# A nanobody against Clostridiaceae adenylate kinase

This site on adenylate kinase from Clostridiaceae mixes aromatic and aliphatic side chains with charges of both signs and exposed loop backbone. A binder has to cover the greasy patches without stranding polar groups that would otherwise be satisfied by water.

Target sequence: MDKAFKVYIIGSVASGKTTLAKKISESSGIPYYELDNVIWKKHEDGDIKRTAEERDEIFNNIVNKDSWIIEDVCRSCFKDGLKKADLIIVLDIPAFYRKKNILLRWIKQNLGLEKSDYKPTIKMLRLMYKWCNEYDDKKDQFMKKIDPYMDKVKIMKTYPKYDII

Starting nanobody (VHH): EVQLVESGGGLVQPGGSLTLSCAASGFTISDYHMAWYRQAPGKKRELVAYIRIDGGTHYMKSVKGRFTISRDNAKNSVYLQMNSLRAEDTAVYYCAAFDYPGELEYWGQGTLVTVSS

Predicted complex (target, then binder):
Amino acid sequence: MDKAFKVYIIGSVASGKTTLAKKISESSGIPYYELDNVIWKKHEDGDIKRTAEERDEIFNNIVNKDSWIIEDVCRSCFKDGLKKADLIIVLDIPAFYRKKNILLRWIKQNLGLEKSDYKPTIKMLRLMYKWCNEYDDKKDQFMKKIDPYMDKVKIMKTYPKYDII
Amino acid sequence: EVQLVESGGGLVQPGGSLTLSCAASGFTISDYHMAWYRQAPGKKRELVAYIRIDGGTHYMKSVKGRFTISRDNAKNSVYLQMNSLRAEDTAVYYCAAFDYPGELEYWGQGTLVTVSS
Repeated sequence: MDKAFKVYIIGSVASGKTTLAKKISESSGIPYYELDNVIWKKHEDGDIKRTAEERDEIFNNIVNKDSWIIEDVCRSCFKDGLKKADLIIVLDIPAFYRKKNILLRWIKQNLGLEKSDYKPTIKMLRLMYKWCNEYDDKKDQFMKKIDPYMDKVKIMKTYPKYDII
Repeated sequence: EVQLVESGGGLVQPGGSLTLSCAASGFTISDYHMAWYRQAPGKKRELVAYIRIDGGTHYMKSVKGRFTISRDNAKNSVYLQMNSLRAEDTAVYYCAAFDYPGELEYWGQGTLVTVSS
């Protein structure tokens, strides 16, 4: 794809938003960005929180480009991405499948089969389920933030099957 | 009401030690990343020490080996042990809390540390 295009993918933890971002990036040649990496600075001792100033500078540098794919849980600090996007994809995957994926990833991390940003303790598993539930409890609120942009919104209720073209 | 209240600041001689405390109310620190920042006059606020939800720690270069961050979830408190203090450590020290996914930030009002002979 040679044309400018800007995609904002929204979903909870374990909704498949990173997988979809990677697939679109591979097929289009457009770079993708996980906005968690804008919030959290990678460090050898573990991830640390960026200040709001550093975060906003990095975010603005991304969304001021001609083409981008971003994915996030619809954080308020990234709301300008909604305005600037050409396409907004909302991954509205049923909670059962998202919670199943949370558990499967946690098991893989404890077996050393997957890299983890946090120690995969039982406490962390409970926190991830809590965050999943909190996302669902606030769904109506963030959908109101999207309302002005509904003409460019696509809602997906199942994990997309995406063939490389 | 959410509050972070720092204490333990004061005047200390170079080479001395101080322990800063940060008492949290209105939320449970065990679910948060906790950090100490500092701001010297005329300078930007900078990260000093960070303790993650999972217990992982990070220190700025100039304080590594001299400062230790710790948390006591039972007391809902975070501590910064500062040893071998230098004049350059003079600043207002702030306690901070960050949730995952990073949408909530809570800040204390700060405690002054002055390192002077």

Residues are numbered sequentially along each chain, not by an antibody scheme. All structures and binding changes here come from computational prediction, and none is measured experimentally.

## CDR3 and the CDR2 edge

The first variant is Asp99Gly, at a CDR3 aspartate that only grazes target Trp40. Computed binding goes down, and the starting design is kept. No reliable pose emerges, but glycine may loosen a loop that aspartate helps to shape.

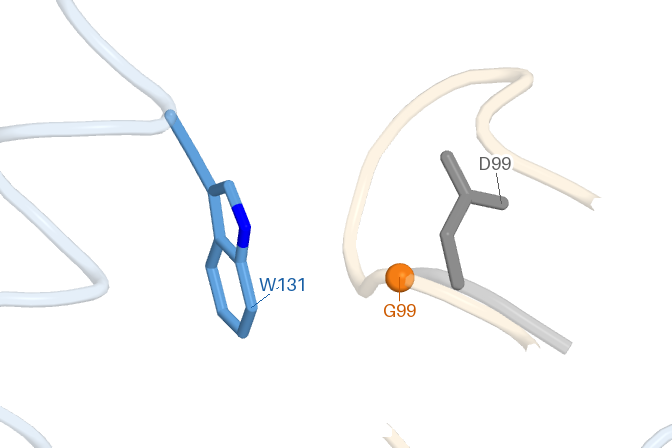
Asp99Gly near target Trp131, with the old side chain in gray, the new in orange and target residues in blue. In every panel, a dashed line is a polar contact in that particular model; the text counts only contacts that most of the models share.

Ser30Leu + Arg52Asn + Glu103Tyr changes all three CDRs. The Ser30 backbone hydrogen-bonds to target Lys123, Arg52 contacts target Gly46, Asp117 and Tyr118, and Glu103 rests on target Arg75. Predicted affinity decreases. The variant cannot be placed with confidence, and no single substitution can be blamed.

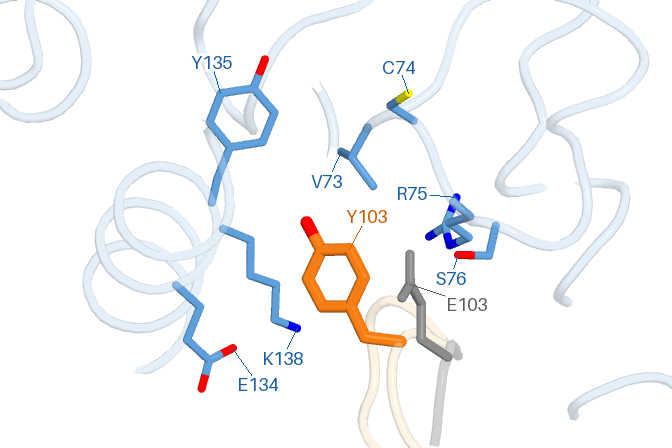
Glu103Tyr with target residues including Val73, Arg75 and Ser76.

Arg52Tyr alone replaces the arginine that lies against target Gly46 and Tyr118 and hydrogen-bonds to the target's Asp117 backbone. The substitution is predicted to strengthen binding and is carried forward. Tyr52 covers target Gly46 and Asp47 and bonds to the latter's backbone. A rigid ring with a polar tip probably suits this loop, even though binder His33 and Tyr100 give up contacts elsewhere.

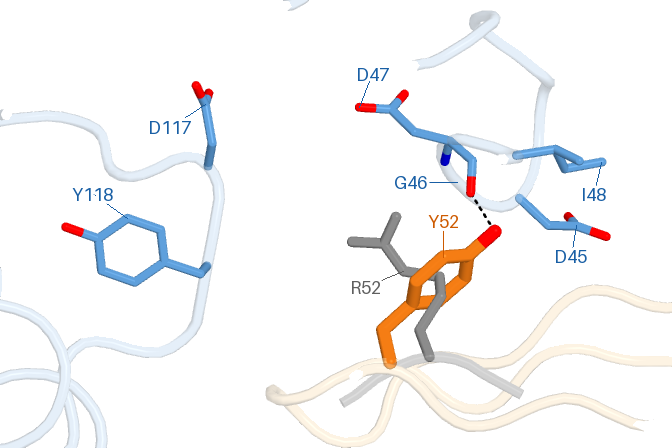
Arg52Tyr with target Asp45 to Ile48, Asp117 and Tyr118.

Tyr100Arg exchanges a CDR3 residue that leans on target Trp131 and hydrogen-bonds through its backbone to target Trp40. Computed binding goes up, making this the best design so far. Arg100 keeps both interactions and adds a salt bridge to target Asp36, a plausible source of the gain.

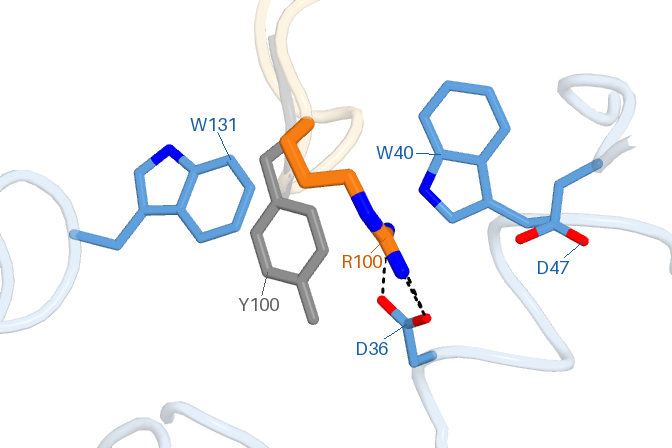
Tyr100Arg with target Asp36, Trp40, Asp47 and Trp131.

Gly102Phe + Glu103Tyr + Glu105Phe puts three rings into CDR3. Gly102 brushes target Ile39, Trp40 and Lys49, Glu103 meets target Arg75, and Glu105 forms a salt bridge with target Lys49. The set is predicted to be severely damaging and is dropped. There is no dependable pose to inspect, though crowding at the glycine and loss of the salt bridge are both possible causes.

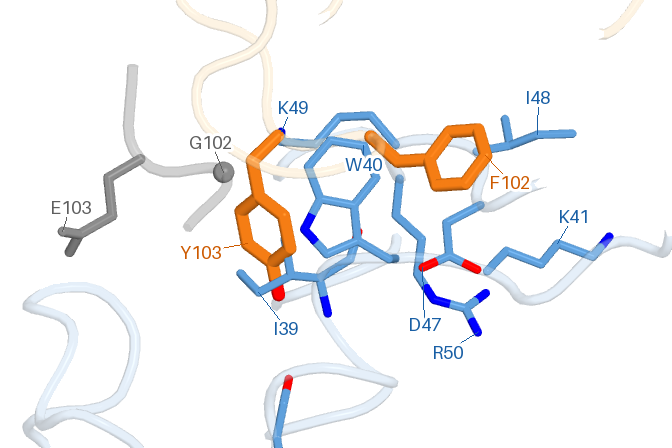
Gly102Phe + Glu103Tyr, laid onto the earlier design's pose, with target residues including Ile39, Trp40 and Lys49.

## CDR1 and the aromatic flank

Asp31Trp replaces an aspartate that pairs with target Lys123 and Lys130 and touches target Leu127. Predicted affinity decreases, so Asp31 stays. The indole lies across target Arg126, Leu127 and Lys130, but both salt bridges vanish, as does a hydrogen bond from binder His58 to target His43. Extra surface seems a poor trade for negative charge beside this basic helix.

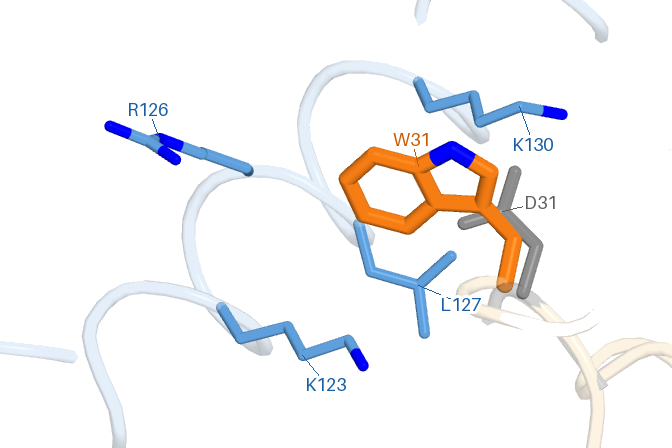
Asp31Trp with target Lys123, Arg126, Leu127 and Lys130.

Phe98Tyr adds a hydroxyl to the CDR3 ring that sits against target Lys49. This is predicted to weaken binding and is not kept. Tyr98 retains that contact and reaches target Trp40, while binder Arg71 ends up near the like-charged target Lys123. That repulsion or the cost of burying a hydroxyl may contribute, but the local contacts give no clear explanation.

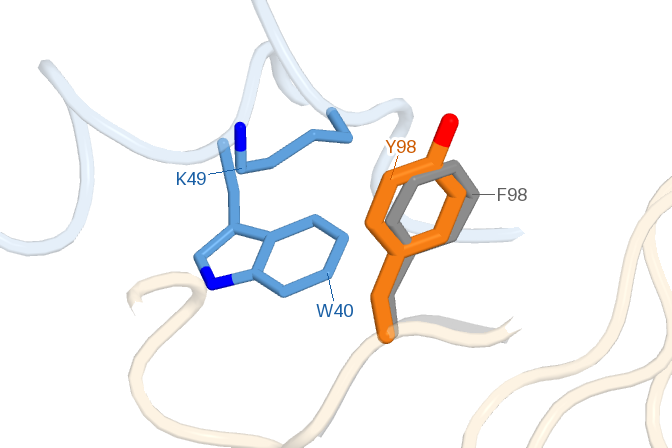
Phe98Tyr with target Trp40 and Lys49.

Ser30Trp enlarges a residue whose backbone hydrogen-bonds to target Lys123. Computed binding is about the same, and Ser30 is retained. Trp30 preserves the bond and rests its ring on the same lysine, which apparently offers little useful burial.

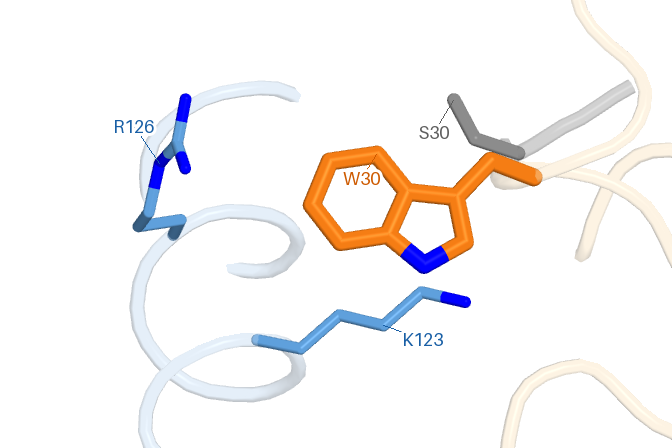
Ser30Trp with target Lys123 and Arg126.

In CDR2, Tyr50Lys removes a tyrosine that covers target Ile48 and hydrogen-bonds to the backbone of target Lys49. Predicted affinity decreases sharply, and Tyr50 stays. The complex is too uncertain to read. Lysine probably cannot replace the ring's packing, and it may bring positive charge near the target's lysine.

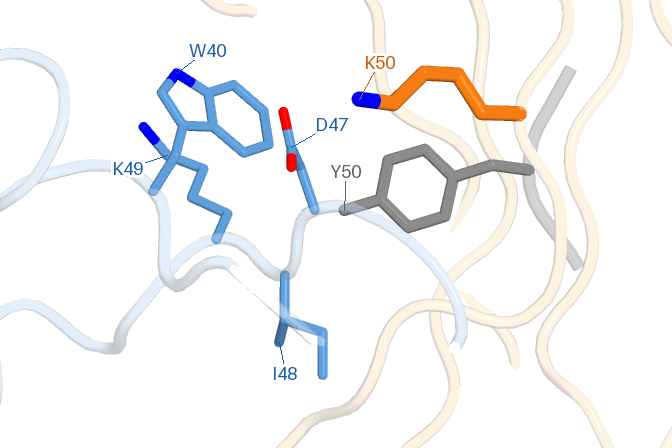
Tyr50Lys with target Trp40, Asp47, Ile48 and Lys49.

## The CDR3 tip and its surroundings

Pro101Asn alters a residue whose backbone hydrogen-bonds to target Arg75. The change is predicted to be advantageous and joins the best design so far. Asn101 makes the same bond, so the local contact does not explain the gain. Elsewhere, binder His33 regains target Tyr118 and binder Ile53 trades target Leu127 for Trp131, while CDR1 loses some contacts. Releasing proline's constraint may let the interface resettle.

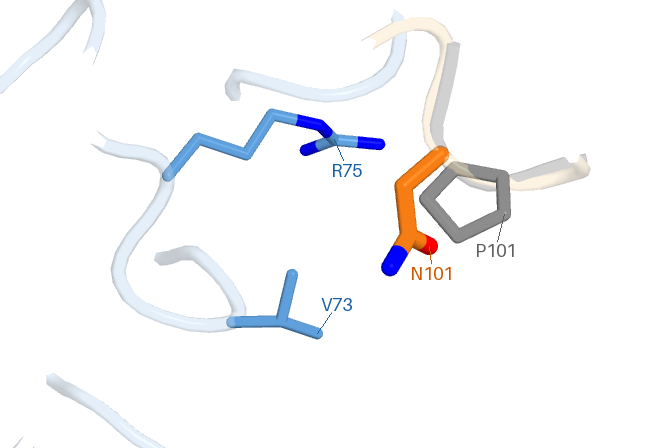
Pro101Asn with target Val73 and Arg75.

Next is Asp31Glu + Arg100His + Asn101Leu. At this stage Asp31 pairs with target Lys130, Arg100 touches target Trp131 and pairs with target Glu134, and Asn101 has its backbone bond to target Arg75. Predicted affinity increases, and all three are carried forward. Glu31 keeps the salt bridge and adds packing against target Leu127 and Lys130, though it remains near the target's acidic Glu134. His100 gives up arginine's salt bridge but both touches and hydrogen-bonds to target Trp131. Leu101 keeps the backbone bond and settles against target Val73 and Arg75. Closer fit is a likely reason, but the contributions cannot be separated.

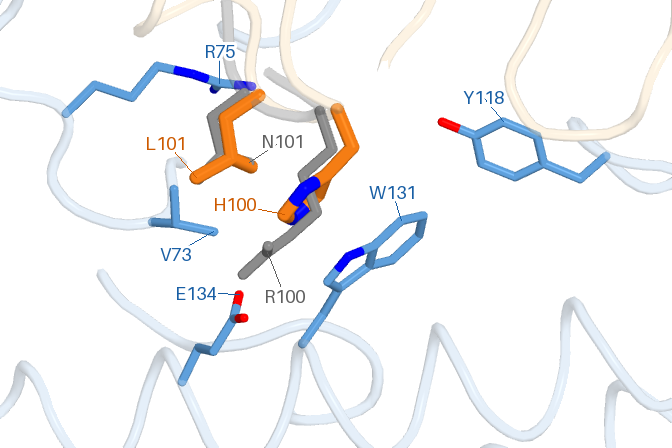
Arg100His + Asn101Leu with target Val73, Arg75, Tyr118, Trp131 and Glu134.

Tyr52Arg + His100Tyr + Leu104Thr restores two starting residues and changes a leucine with no consistent target contact. Beforehand, Tyr52 holds target Gly46 and Asp47, and His100 holds target Trp131. Computed binding goes down steeply, and the set is discarded. Arg52 forms a salt bridge with target Asp47 and returns to target Asp117 and Tyr118, while Tyr100 touches target Trp131 without bonding to it. The hydrogen bonds from binder positions 50 and 52 to the target's Lys49 and Asp47 backbone also disappear. Together these losses probably outweigh the new ion pair.

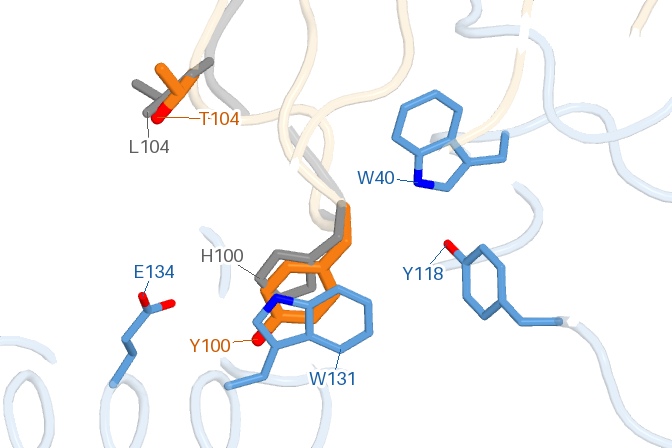
His100Tyr + Leu104Thr with target Trp40, Tyr118, Trp131 and Glu134.

Asp99Tyr puts a ring where aspartate just skims target Trp40. It is predicted to weaken binding greatly, so Asp99 remains. The pose shifts: the Tyr99 backbone bonds to target Lys49, while binder Glu31, His33 and Ile53 lose packing against target Leu127, Tyr118 and Met124, respectively. With both glycine and tyrosine disfavored, the aspartate may serve mainly to organize CDR3.

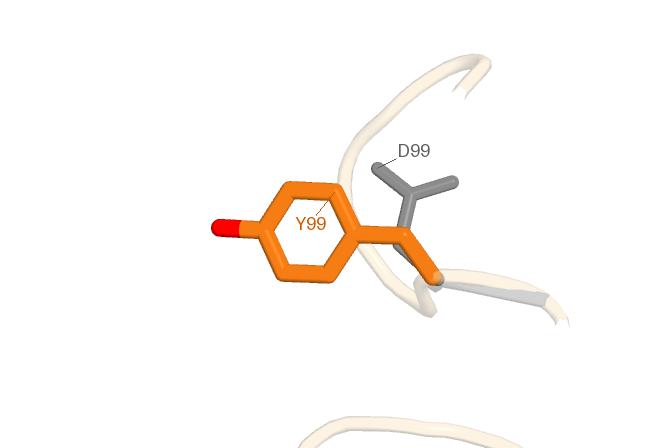
Asp99Tyr, with the old binder laid onto the new pose and no target residue near enough to draw.

## Facing the target's Asp47 and Arg75 loops

Tyr52Phe removes the hydroxyl from the residue that covers target Gly46 and Asp47 and bonds to the latter's backbone. Predicted affinity decreases, and tyrosine is kept. Phe52 spreads along target Asp45 to Ile48 but lacks that bond, and the salt bridge from binder Lys64 to target Asp45 is lost. The hydroxyl appears to matter beyond the ring's packing.

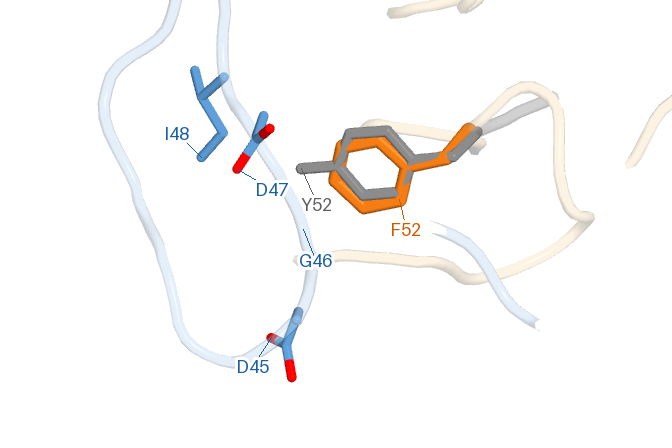
Tyr52Phe with target Asp45, Gly46, Asp47 and Ile48.

Glu103Gln neutralizes a side chain that lies along target Arg75 and hydrogen-bonds to the backbone of target Ser76. The substitution is predicted to be tolerated, with no clear gain, so Glu103 stays. Gln103 keeps only the packing, suggesting that neither the charge nor the bond is essential.

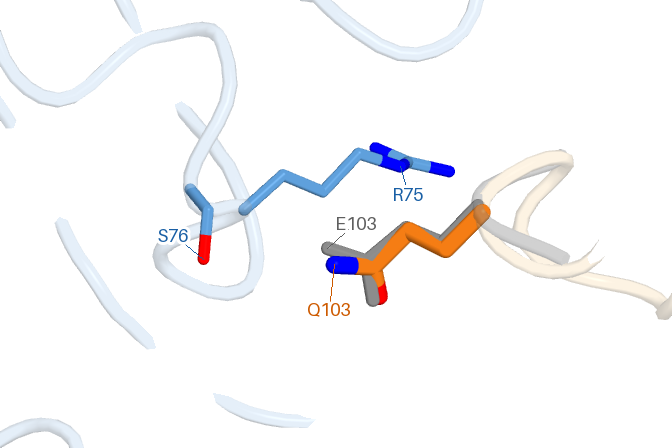
Glu103Gln with target Arg75 and Ser76.

Tyr52Asn + Phe98Val + Glu103Asp shrinks three side chains, which touch the target at Gly46 and Asp47, at Lys49, and at Arg75 and Ser76, respectively. Computed binding goes far down, and none is adopted. Asn52 hardly reaches its target loop, Val98 meets target Trp40 and Lys49, and Asp103 keeps only target Arg75. Binder Tyr50 loses its hydrogen bond, and binder Ile53 and Asp54 leave target Met124. A loosened CDR2 is a plausible cause, although the substitutions are not tested separately.

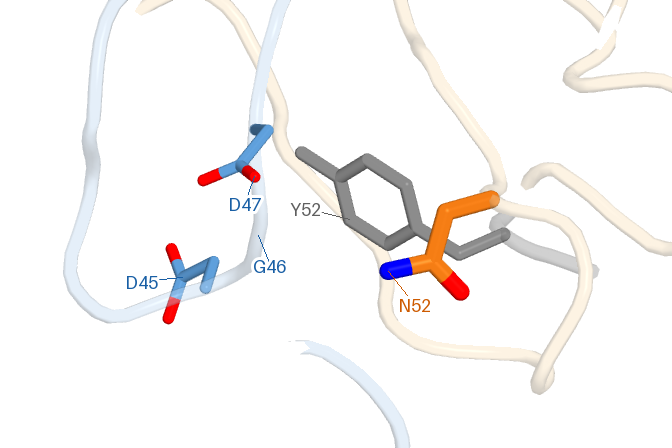
Tyr52Asn with target Asp45, Gly46 and Asp47.

Leu101Phe enlarges the residue nestled against target Val73 and Arg75. This is predicted to be damaging, and leucine is retained. Phe101 keeps target Val73 and the backbone bond, but its side chain exchanges target Arg75 for Trp131. The flat ring may fit this spot less well than a branched chain.

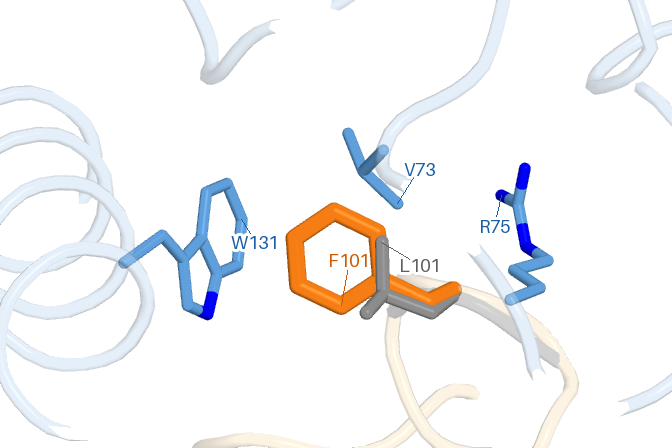
Leu101Phe with target Val73, Arg75 and Trp131.

## The whole interface

The best design overall carries Asp31Glu + Arg52Tyr + Tyr100His + Pro101Leu. Its predicted binding is far stronger than that of the start, and its interface is modelled with confidence.

Final sequence: EVQLVESGGGLVQPGGSLTLSCAASGFTISEYHMAWYRQAPGKKRELVAYIYIDGGTHYMKSVKGRFTISRDNAKNSVYLQMNSLRAEDTAVYYCAAFDHLGELEYWGQGTLVTVSS

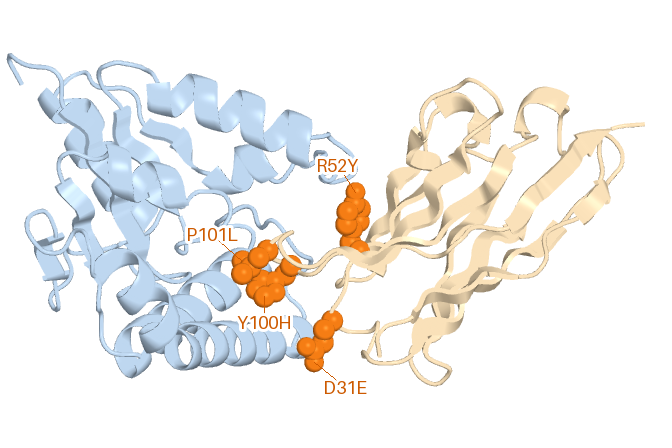
The final complex, with the target in pale blue, the binder in pale orange and side chains that differ from the start as orange spheres.

The predictions favor tyrosines at binder positions 50 and 52, where they combine packing with hydrogen bonds to the backbone of the target loop spanning Gly46 to Lys49. They also favor an acid at binder position 31, facing target Lys130. In CDR3, the preferred combination places histidine at 100 against target Trp131 and leucine at 101 against target Val73 and Arg75, while Phe98 and Glu105 meet target Lys49.

Binder positions 30 and 103 allow some latitude, accepting tryptophan and glutamine, respectively. The predictions argue against replacing binder Asp99 merely because it makes little contact, against giving up either CDR2 tyrosine, and against adding bulk at binder positions 31, 98 or 101 or loading CDR3 with several new rings at once.